# Changing a nanobody against a UTRA domain protein

The starting design is a nanobody modelled against a UTRA domain-containing protein from Enterobacteriaceae, with all three CDRs and part of its framework in contact.

Target sequence: QTLAPLIAVTPSTELYRITGWGALEGHKVFYHETYINLEVAPGFIEQLENHSFSSVWEKCYQKETVVKKLIFKPVRMPGDISKYLGGSAGMPAILIEKHRADQQGNIVQIDIEYWRF

Starting nanobody: QVQLQESGGGLVQAGGSLRLTCALSERIDNLGSLGWFRQPPGKEREFVASLAVVTGRTHYTDSVKGRFTISRDNAENTLYLQMNSLKTEDTAVYYCAAFAASNFFSGSYKIYWGQGTQVTVSS

Structure prediction before any mutation:
């Protein structure tokens, strides 16, 4: 699944992409691209300097978010991501896509994660 | 610390084009994502475009799709915003921004801002 079709079908225009990696015991285990609806959370990005993603929603915007849609499937790791993680192009990966909604059911965050193995 | 410096703003007639440039003090390869924001007169700063450093994927706010293009030159440590078919509504101070990539489990994401460049679109 690519991000372009997801972005093209989203009615919100204020999705902002935050990227990073996760490491356990010094080993990069996943790459993420996380999209935030800045229309409902215009100051979200600055709050990440002092809070986790979930903490910003809860403490700064008074939103308890839930995962409304979860896609979990085996894929071949895209080459640019595998290089970033220190692995081989096409290595096995798990793609996880999460759509997070607020209490009213509105999608406020989308997480795209590529996990090794 | 990442220092960012915008240039290329100015006065332009509606329908015209401008190219904004953002010089970064840090290698783009060491960052997570890059973006452009703008602050129209009397309004809060709003998102314009972003680029993921690792994948090159871009995203735009709806009002600029098809008219603006975010791009980068890693060798020159430079981020660009090509703005075509400009409208008076595009009048704003434009800011570039950079996010350091961070460890999701233990880090806090840090955003760095430029000082802004004025774009004025006259009718």
């Amino acid at each position: 699944q690519t991000l372009a079709p997801l972005i093209a079908v989203t009615p919100s225009t204020e999705l902002y992409r935050i990227t990073g990696w996760g490491a356990l015991e010094g080993h990069k285990v996943f790459y993420h691209e996380t999209y935030i609806n800045l229309e409902v959370a215009p100051g979200f990005i600055e709050q990440l300097e002092n809070h986790s993603f979930s903490s910003v929603w809860e403490k700064c915007y008074q939103k308890e978010t839930v995962v409304k849609k979860l896609i979990f499937k085996p894929v071949r790791m895209p080459g640019d991501i595998s290089k970033y993680l220190g692995g081989s192009a096409g290595m096995p990966a798990i793609l996880i896509e999460k759509h997070r909604a607020d209490q009213q059911g509105n999608i406020v965050q989308i997480d795209i994660e590529y996990w090794r193995f | 610390q990442v220092q960012l410096q915008e240039s290329g703003g100015g006065l332009v007639q509606a329908g015209g084009s401008l190219r904004l440039t953002c010089a970064l003090s840090e290698r783009i390869d060491n960052l997570g994502s890059l973006g452009w924001f703008r602050q129209p007169p009397g309004k809060e700063r709003e998102f314009v475009a972003s680029l993921a450093v690792v994948t090159g994927r871009t995203h735009y706010t709806d009002s600029v799709k098809g008219r603006f293009t975010i791009s980068r030159d890693n060798a020159e440590n430079t981020l660009y915003l090509q703005m075509n078919s400009l409208k008076t509504e595009d009048t704003a101070v434009y800011y570039c921004a950079a996010f350091a990539a961070s460890n999701f489990f233990s880090g806090s994401y840090k955003i760095y801002w430029g000082q802004g460049t004025q774009v004025t679109v006259s009718s």

Numbering is sequential along each chain, not an antibody scheme. CDR1 and CDR2 meet the target's strand around R17, and CDR2 reaches on to its Y31, I81 and Y84. CDR3 spreads aromatic side chains over the target's I18, F30, H32 and F53, while the framework covers its Y16 and I45. Every structure and every effect on binding here is computed, not measured.

Candidate 1. The change is T to R at position 55 in CDR2, where threonine rests against the target's Y31 and I81 and hydrogen-bonds to its E33. Compared with the starting design, it produces looser predicted binding. Arginine reaches the target's P78 and forms a salt bridge with its D80, but the E33 bond goes, along with a few contacts elsewhere. The new charge pair apparently does not cover those losses.

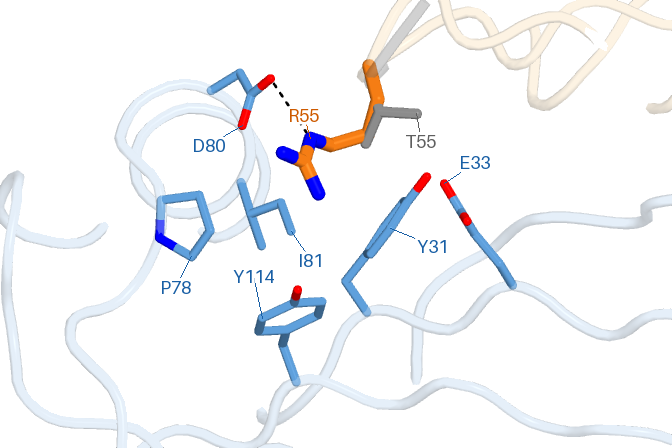
T to R at position 55 near the target's Y31, E33, D80 and I81, with the old side chain gray, the new one orange and target residues blue. These views use one predicted model apiece and draw its polar contacts as dashes; a bond that most other predictions lack is treated as absent in the text.

Candidate 2. S to G at position 108 alters a CDR3 residue that only grazes the target's L48 and E49. This makes the nanobody a better predicted binder, and it becomes the best design so far. Glycine adds no contact itself, but the binder's Y109 now lies against the target's L48, and its I111 against the target's E46. Glycine's backbone freedom may let the loop settle closer.

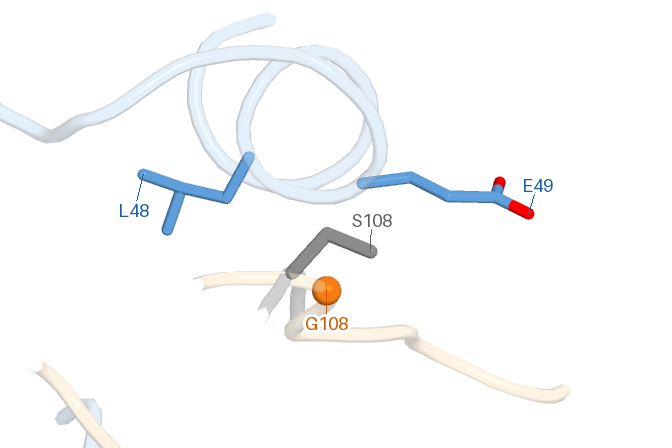
S to G at position 108, beside the target's L48 and E49.

Candidate 3. Two CDR3 changes come together: A to S at position 101, which leans on the target's W21, and G back to S at position 108, near its L48 and E49. The variant loses predicted affinity. S101 hydrogen-bonds to the target's W21 and Y84, but the contacts that arrived with G108 disappear. Undoing the glycine is a plausible cause, so this says little about S101 alone.

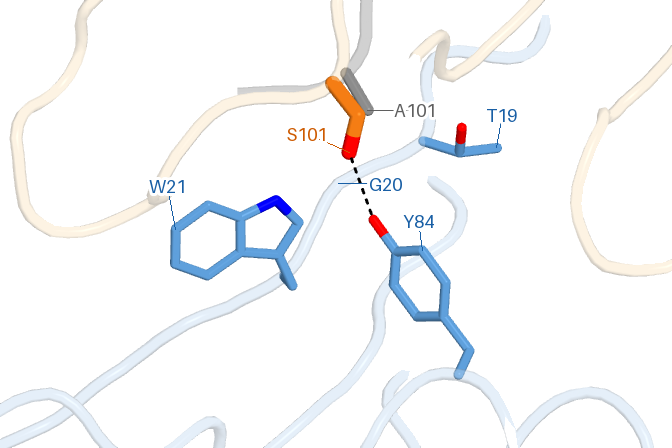
A to S at position 101, with the target's T19, G20, W21 and Y84.

Candidate 4. This pairs F to I at position 105 with Y to H at position 109, both in CDR3. F105 covers the target's G22, A23, L24 and F30, while Y109 sits among its I18, H32, L48 and F53. The pair is a large predicted loss for binding. Isoleucine keeps the same partners, but histidine hardly reaches the target, and the binder's K110 loses its salt bridge to the target's E49. Suspicion falls on the smaller, more polar ring at 109.

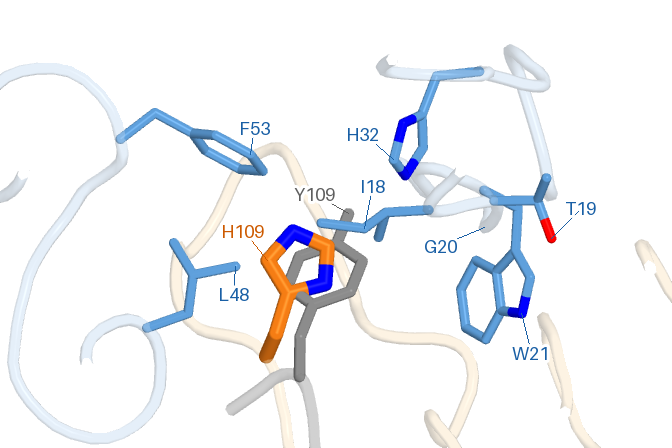
Y to H at position 109, with the target's I18, H32, L48 and F53.

Candidate 5. Next come G to Y at position 32 in CDR1 and T to Y at position 58 in CDR2. The glycine's backbone bonds to the target's T19, and the threonine just brushes its R17. As I read the prediction, this is a heavy loss for binding. The model cannot place the nanobody with confidence. Either ring might crowd the target's strand, but the two are not tested separately.

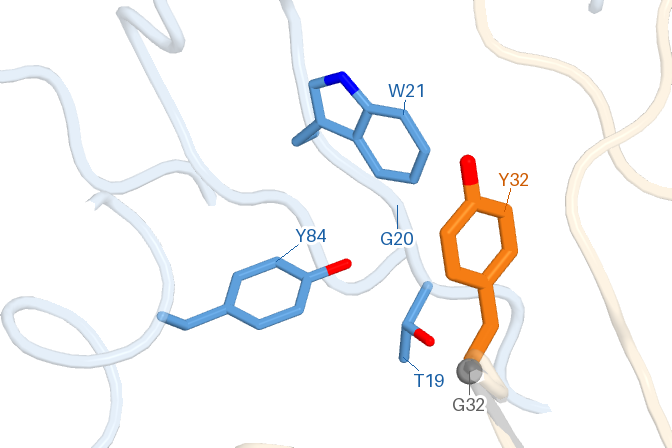
G to Y at position 32, laid onto the earlier design's pose near the target's T19, G20, W21 and Y84.

Candidate 6. T to R at position 55 returns, now alongside G108, again replacing a threonine that touches the target's Y31, I81 and E33. Against the best design so far, it produces looser predicted binding. Arginine once more trades the hydrogen bond to E33 for a salt bridge with the target's D80. Seeing this in two backgrounds suggests that a compact side chain fits here better than a long, charged one.

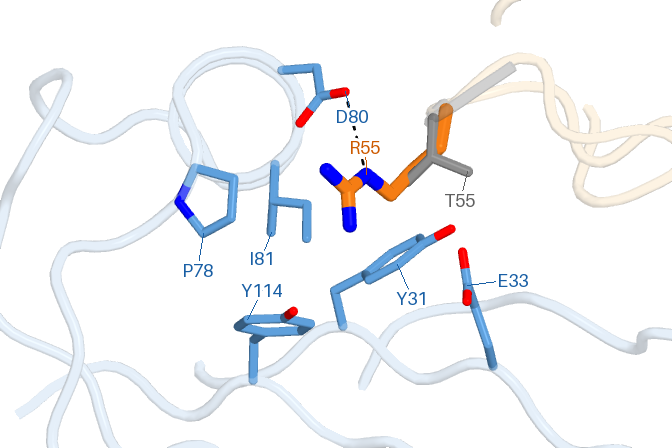
T to R at position 55, with the target's Y31, E33, P78, D80 and I81.

Candidate 7. The changes are V to K at position 54 and F to Q at position 105. The CDR2 valine nestles among the target's Y31, D80, I81 and Y84, and the phenylalanine covers its G22 to L24 and F30. Together they make the nanobody a far poorer predicted binder. It docks differently, with neither new residue in lasting contact. Making two hydrophobic contacts polar probably removes much of what holds the original pose.

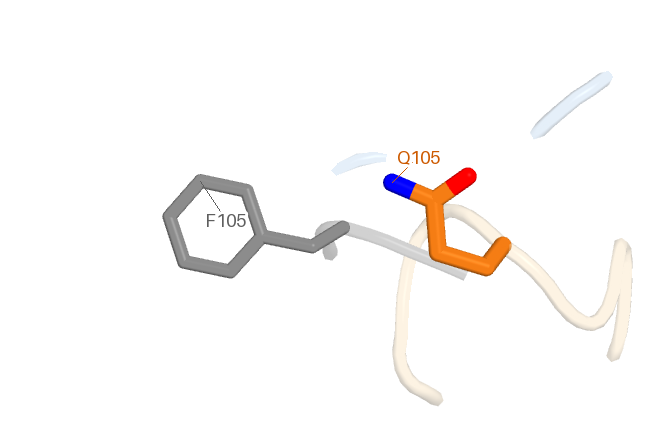
F to Q at position 105, with the old binder laid onto the new pose and no target residue close enough to draw.

Candidate 8. Here CDR3 takes Y to E at position 109 and K to F at position 110. The tyrosine lies against the target's I18, H32, L48 and F53, and the lysine pairs with its E49. Predicted affinity drops sharply, and no reliable docking emerges. A likely reason is that an acid now faces a mostly hydrophobic patch, while the positive partner for E49 is gone.

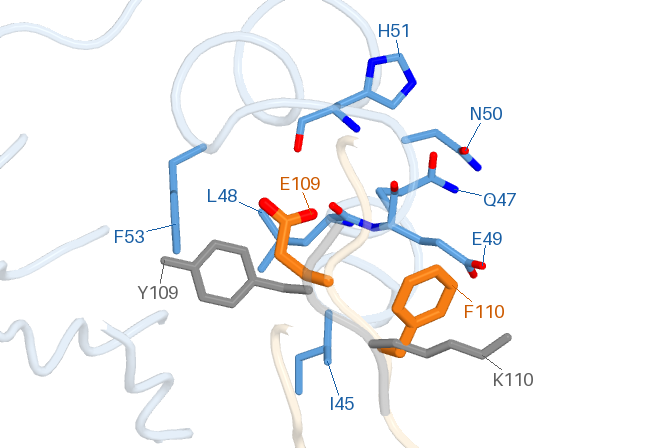
Y to E at position 109 and K to F at position 110, laid onto the earlier design's pose near the target's L48, E49 and F53.

Candidate 9. S to D at position 50 in CDR2 comes with A to F at position 101. The old residues touch the target's Y16 and W21, respectively. The combination is a predicted loss for binding. D50 forms a salt bridge with the target's R17, and F101 spreads over its T19 to W21, yet the binder's S33, T55 and S102 lose hydrogen bonds. The new contacts may come at the expense of the surrounding fit.

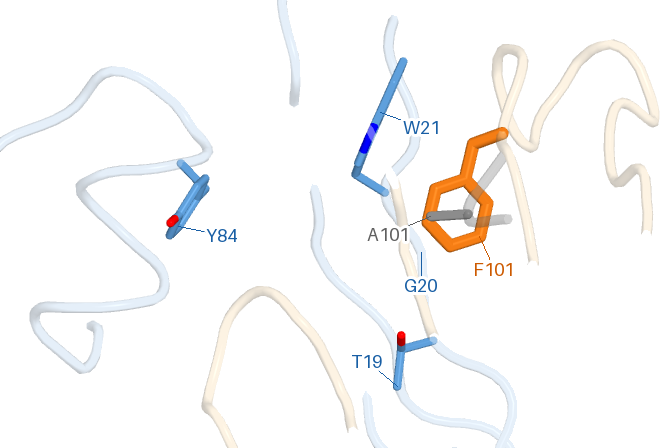
A to F at position 101, with the target's T19, G20, W21 and Y84.

Candidate 10. S to N at position 33 replaces a CDR1 serine that hydrogen-bonds to the backbone of the target's R17. To my eye, this is a non-event for predicted binding, and it is not kept. Asparagine holds that bond and adds others to the target's Y16 and R17, while the binder's S50 loses touch with Y16. The gains and losses may simply cancel.

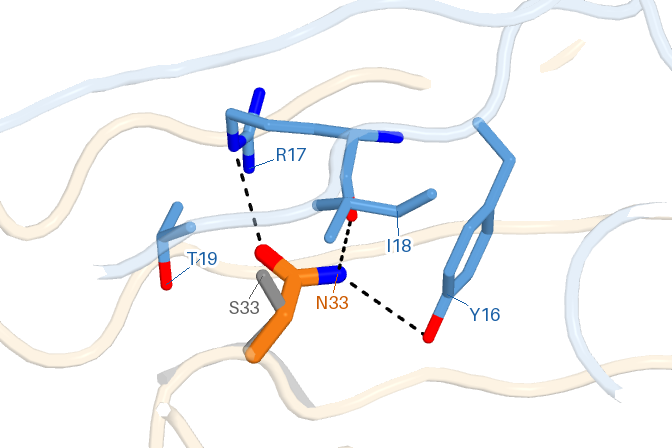
S to N at position 33, along the target's Y16, R17, I18 and T19.

Candidate 11. This combines S to W at position 33 with S to W at position 50, where the serines meet the target's R17 backbone and Y16. It produces far looser predicted binding than the best design so far. The model finds no convincing arrangement for the complex. Both positions lie close against the target's strand, which probably has no room for two tryptophans.

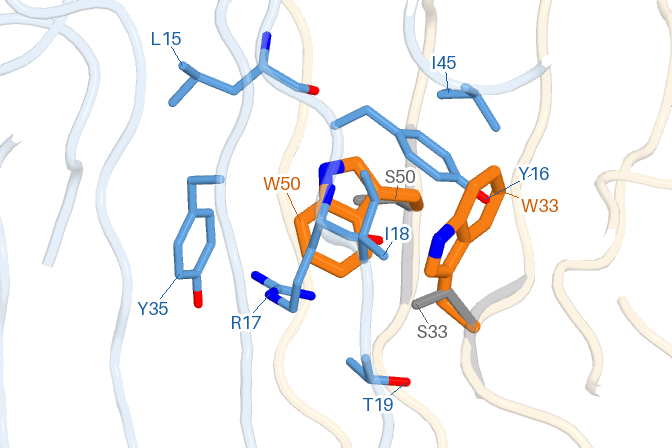
S to W at positions 33 and 50, laid onto the earlier design's pose along the target's L15 to T19.

Candidate 12. I to M at position 111 changes a CDR3 residue that touches the target's I45 and E46. The nanobody remains an equivalent predicted binder, and the isoleucine stays. Methionine keeps I45 and exchanges E46 for the target's Y16. This spot seems to accept either hydrophobic shape.

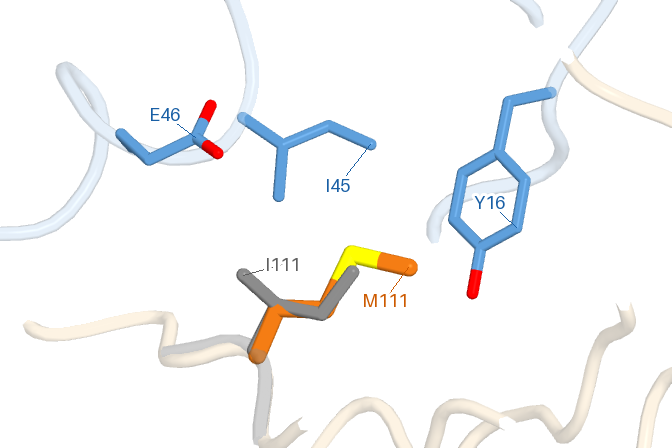
I to M at position 111, with the target's Y16, I45 and E46.

Candidate 13. The CDR3 changes are N to R at position 103 and Y to M at position 109. The asparagine touches the target's W21 and bonds to its A23 backbone, while the tyrosine occupies the patch around its I18 and F53. The variant loses a great deal of predicted affinity, and its placement becomes uncertain. Every replacement of Y109 has fared badly, suggesting that tyrosine matters, though each came with a second change.

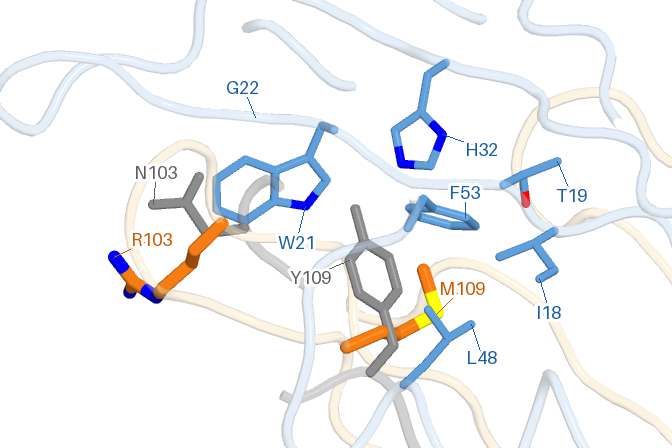
Y to M at position 109 and N to R at position 103, with the target's I18, W21, G22, H32 and F53.

Candidate 14. G to T at position 32 is paired with S to N at position 50. The glycine offers only a backbone bond to the target's T19, and the serine rests on its Y16. The pair is a predicted gain for binding, and both changes join the best design so far. T32 adds contact with T19 and a side-chain bond to its backbone, while N50 bonds to the backbone and side chain of the target's R17. The binder's S33, T55 and S102 lose hydrogen bonds, as in candidate 9, so those bonds seem expendable. Modest polar groups appear to suit this strand, though the credit cannot be divided.

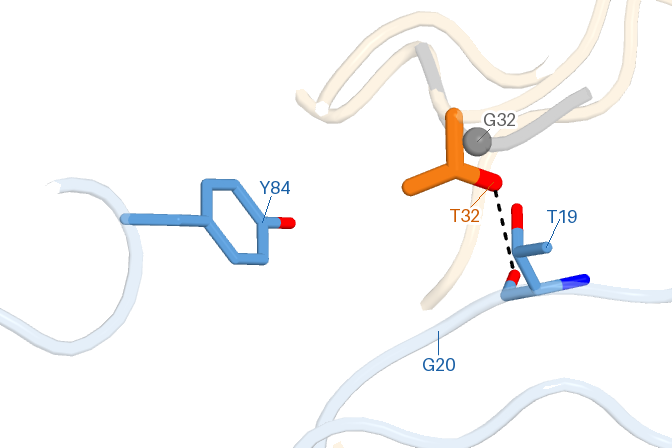
G to T at position 32, with the target's T19, G20 and Y84.

Candidate 15. T to N at position 32 replaces the new threonine, which bonds to the target's T19 through both backbone and side chain. I read this as a large predicted loss for binding. Asparagine bonds to the target's Y84 and gives up the side-chain bond to T19, while the binder's H59 loses contact with the target's R17 and Y35. Threonine's geometry may matter, but since glycine worked here earlier, the missing bond hardly explains so large a drop.

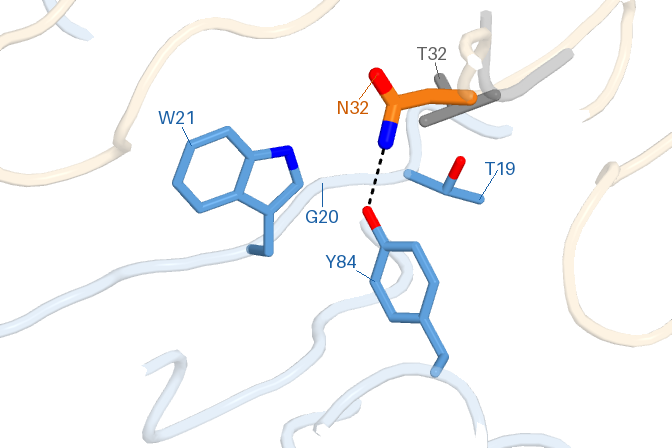
T to N at position 32, with the target's T19, G20, W21 and Y84.

Candidate 16. S to N at position 33 and A to S at position 101 now appear together. In this background, the serine only skims the target's Y16 and T19, and the alanine its T19 to W21. The pair produces tighter predicted binding and is carried forward. N33 touches the target's I18 and bonds to T19's backbone and side chain, while S101's backbone bonds to W21. The binder's N30 also reaches W21, though T32 and N50 each give up a contact. Neither change was part of a gain before, so their value probably depends on their neighbours.

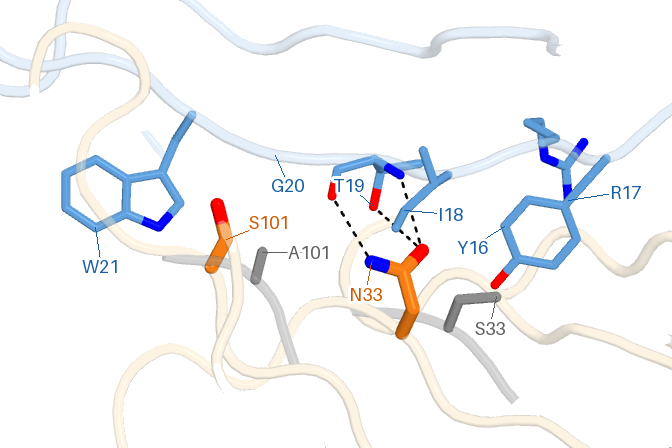
S to N at position 33 and A to S at position 101, along the target's Y16 to W21.

Candidate 17. This candidate has T to S at position 32, where threonine bonds to the target's T19, and S to T at position 102, a CDR3 residue that scarcely meets its W21. The nanobody becomes a far poorer predicted binder. S32 keeps only its backbone bond, T102 adds nothing, and the binder's N30 and H59 lose contacts. As in candidate 15, threonine's methyl branch may be needed to aim its hydroxyl, although position 102 could also contribute.

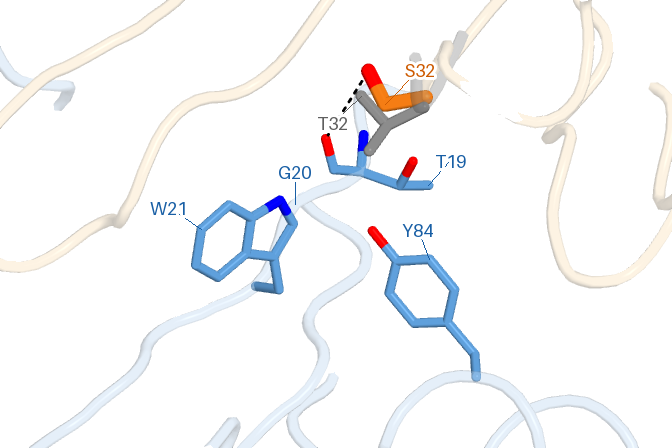
T to S at position 32, with the target's T19, G20, W21 and Y84.

Candidate 18. CDR2 takes V to L at position 54 and H to Y at position 59. The valine touches the target's Y31 and Y84, and the histidine lies along its L15 to R17, bonding to the L15 backbone. The variant loses much of its predicted affinity, and the model settles on no dependable pose. Both replacements are larger, so crowding at either site is plausible.

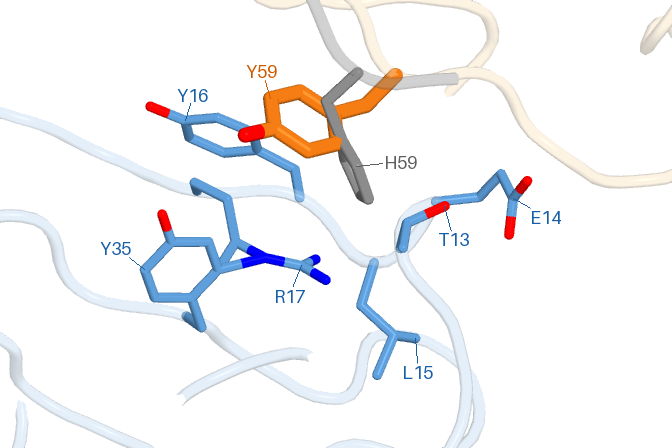
H to Y at position 59, laid onto the earlier design's pose near the target's L15, Y16, R17 and Y35.

The best design overall is candidate 16, which differs from the start in carrying T32, N33, N50, S101 and G108. Its modelled interface is confident, and its predicted binding is far better than the starting design's.

Final nanobody: QVQLQESGGGLVQAGGSLRLTCALSERIDNLTNLGWFRQPPGKEREFVANLAVVTGRTHYTDSVKGRFTISRDNAENTLYLQMNSLKTEDTAVYYCAAFASSNFFSGGYKIYWGQGTQVTVSS

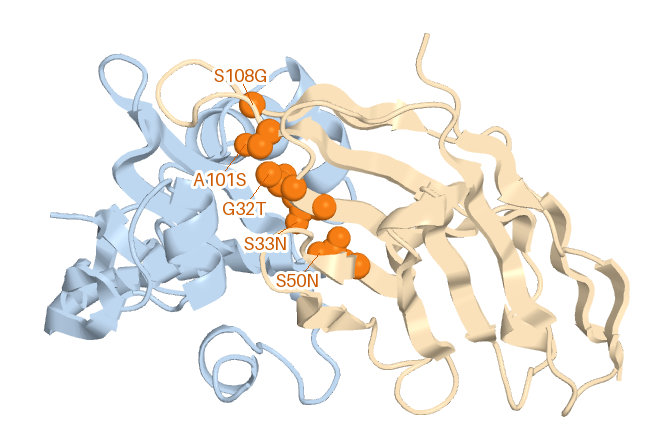
The whole final complex, with the target pale blue, the binder pale orange and side chains that differ from the start as orange spheres.

So what does this target want? Along its strand from L15 to W21, the predictions favor compact, neutral hydrogen-bonding residues: the binder's T32, N33, N50 and H59, with S101 beside the target's W21. Position 32 looks especially particular, since even asparagine fares badly in place of threonine.

On the target's hydrophobic patches, the predictions favor keeping the binder's Y109 against I18, L48 and F53, its F104 and F105 around F30, and its small V54 and T55 near Y31. Glycine at 108 seems to help CDR3 settle, while 111 accepted isoleucine or methionine when tested. At the edge, the binder's R45, R57 and K110 pair with the target's E46, E33 and E49. These charge pairs and F104 are never tested in isolation.

The predictions argue against bulky rings along the strand, polar or charged replacements on the hydrophobic patches, and arginine at 55, though much of that evidence comes from paired changes. Across these candidates, they favor small adjustments to the fit over reaching for an extra salt bridge.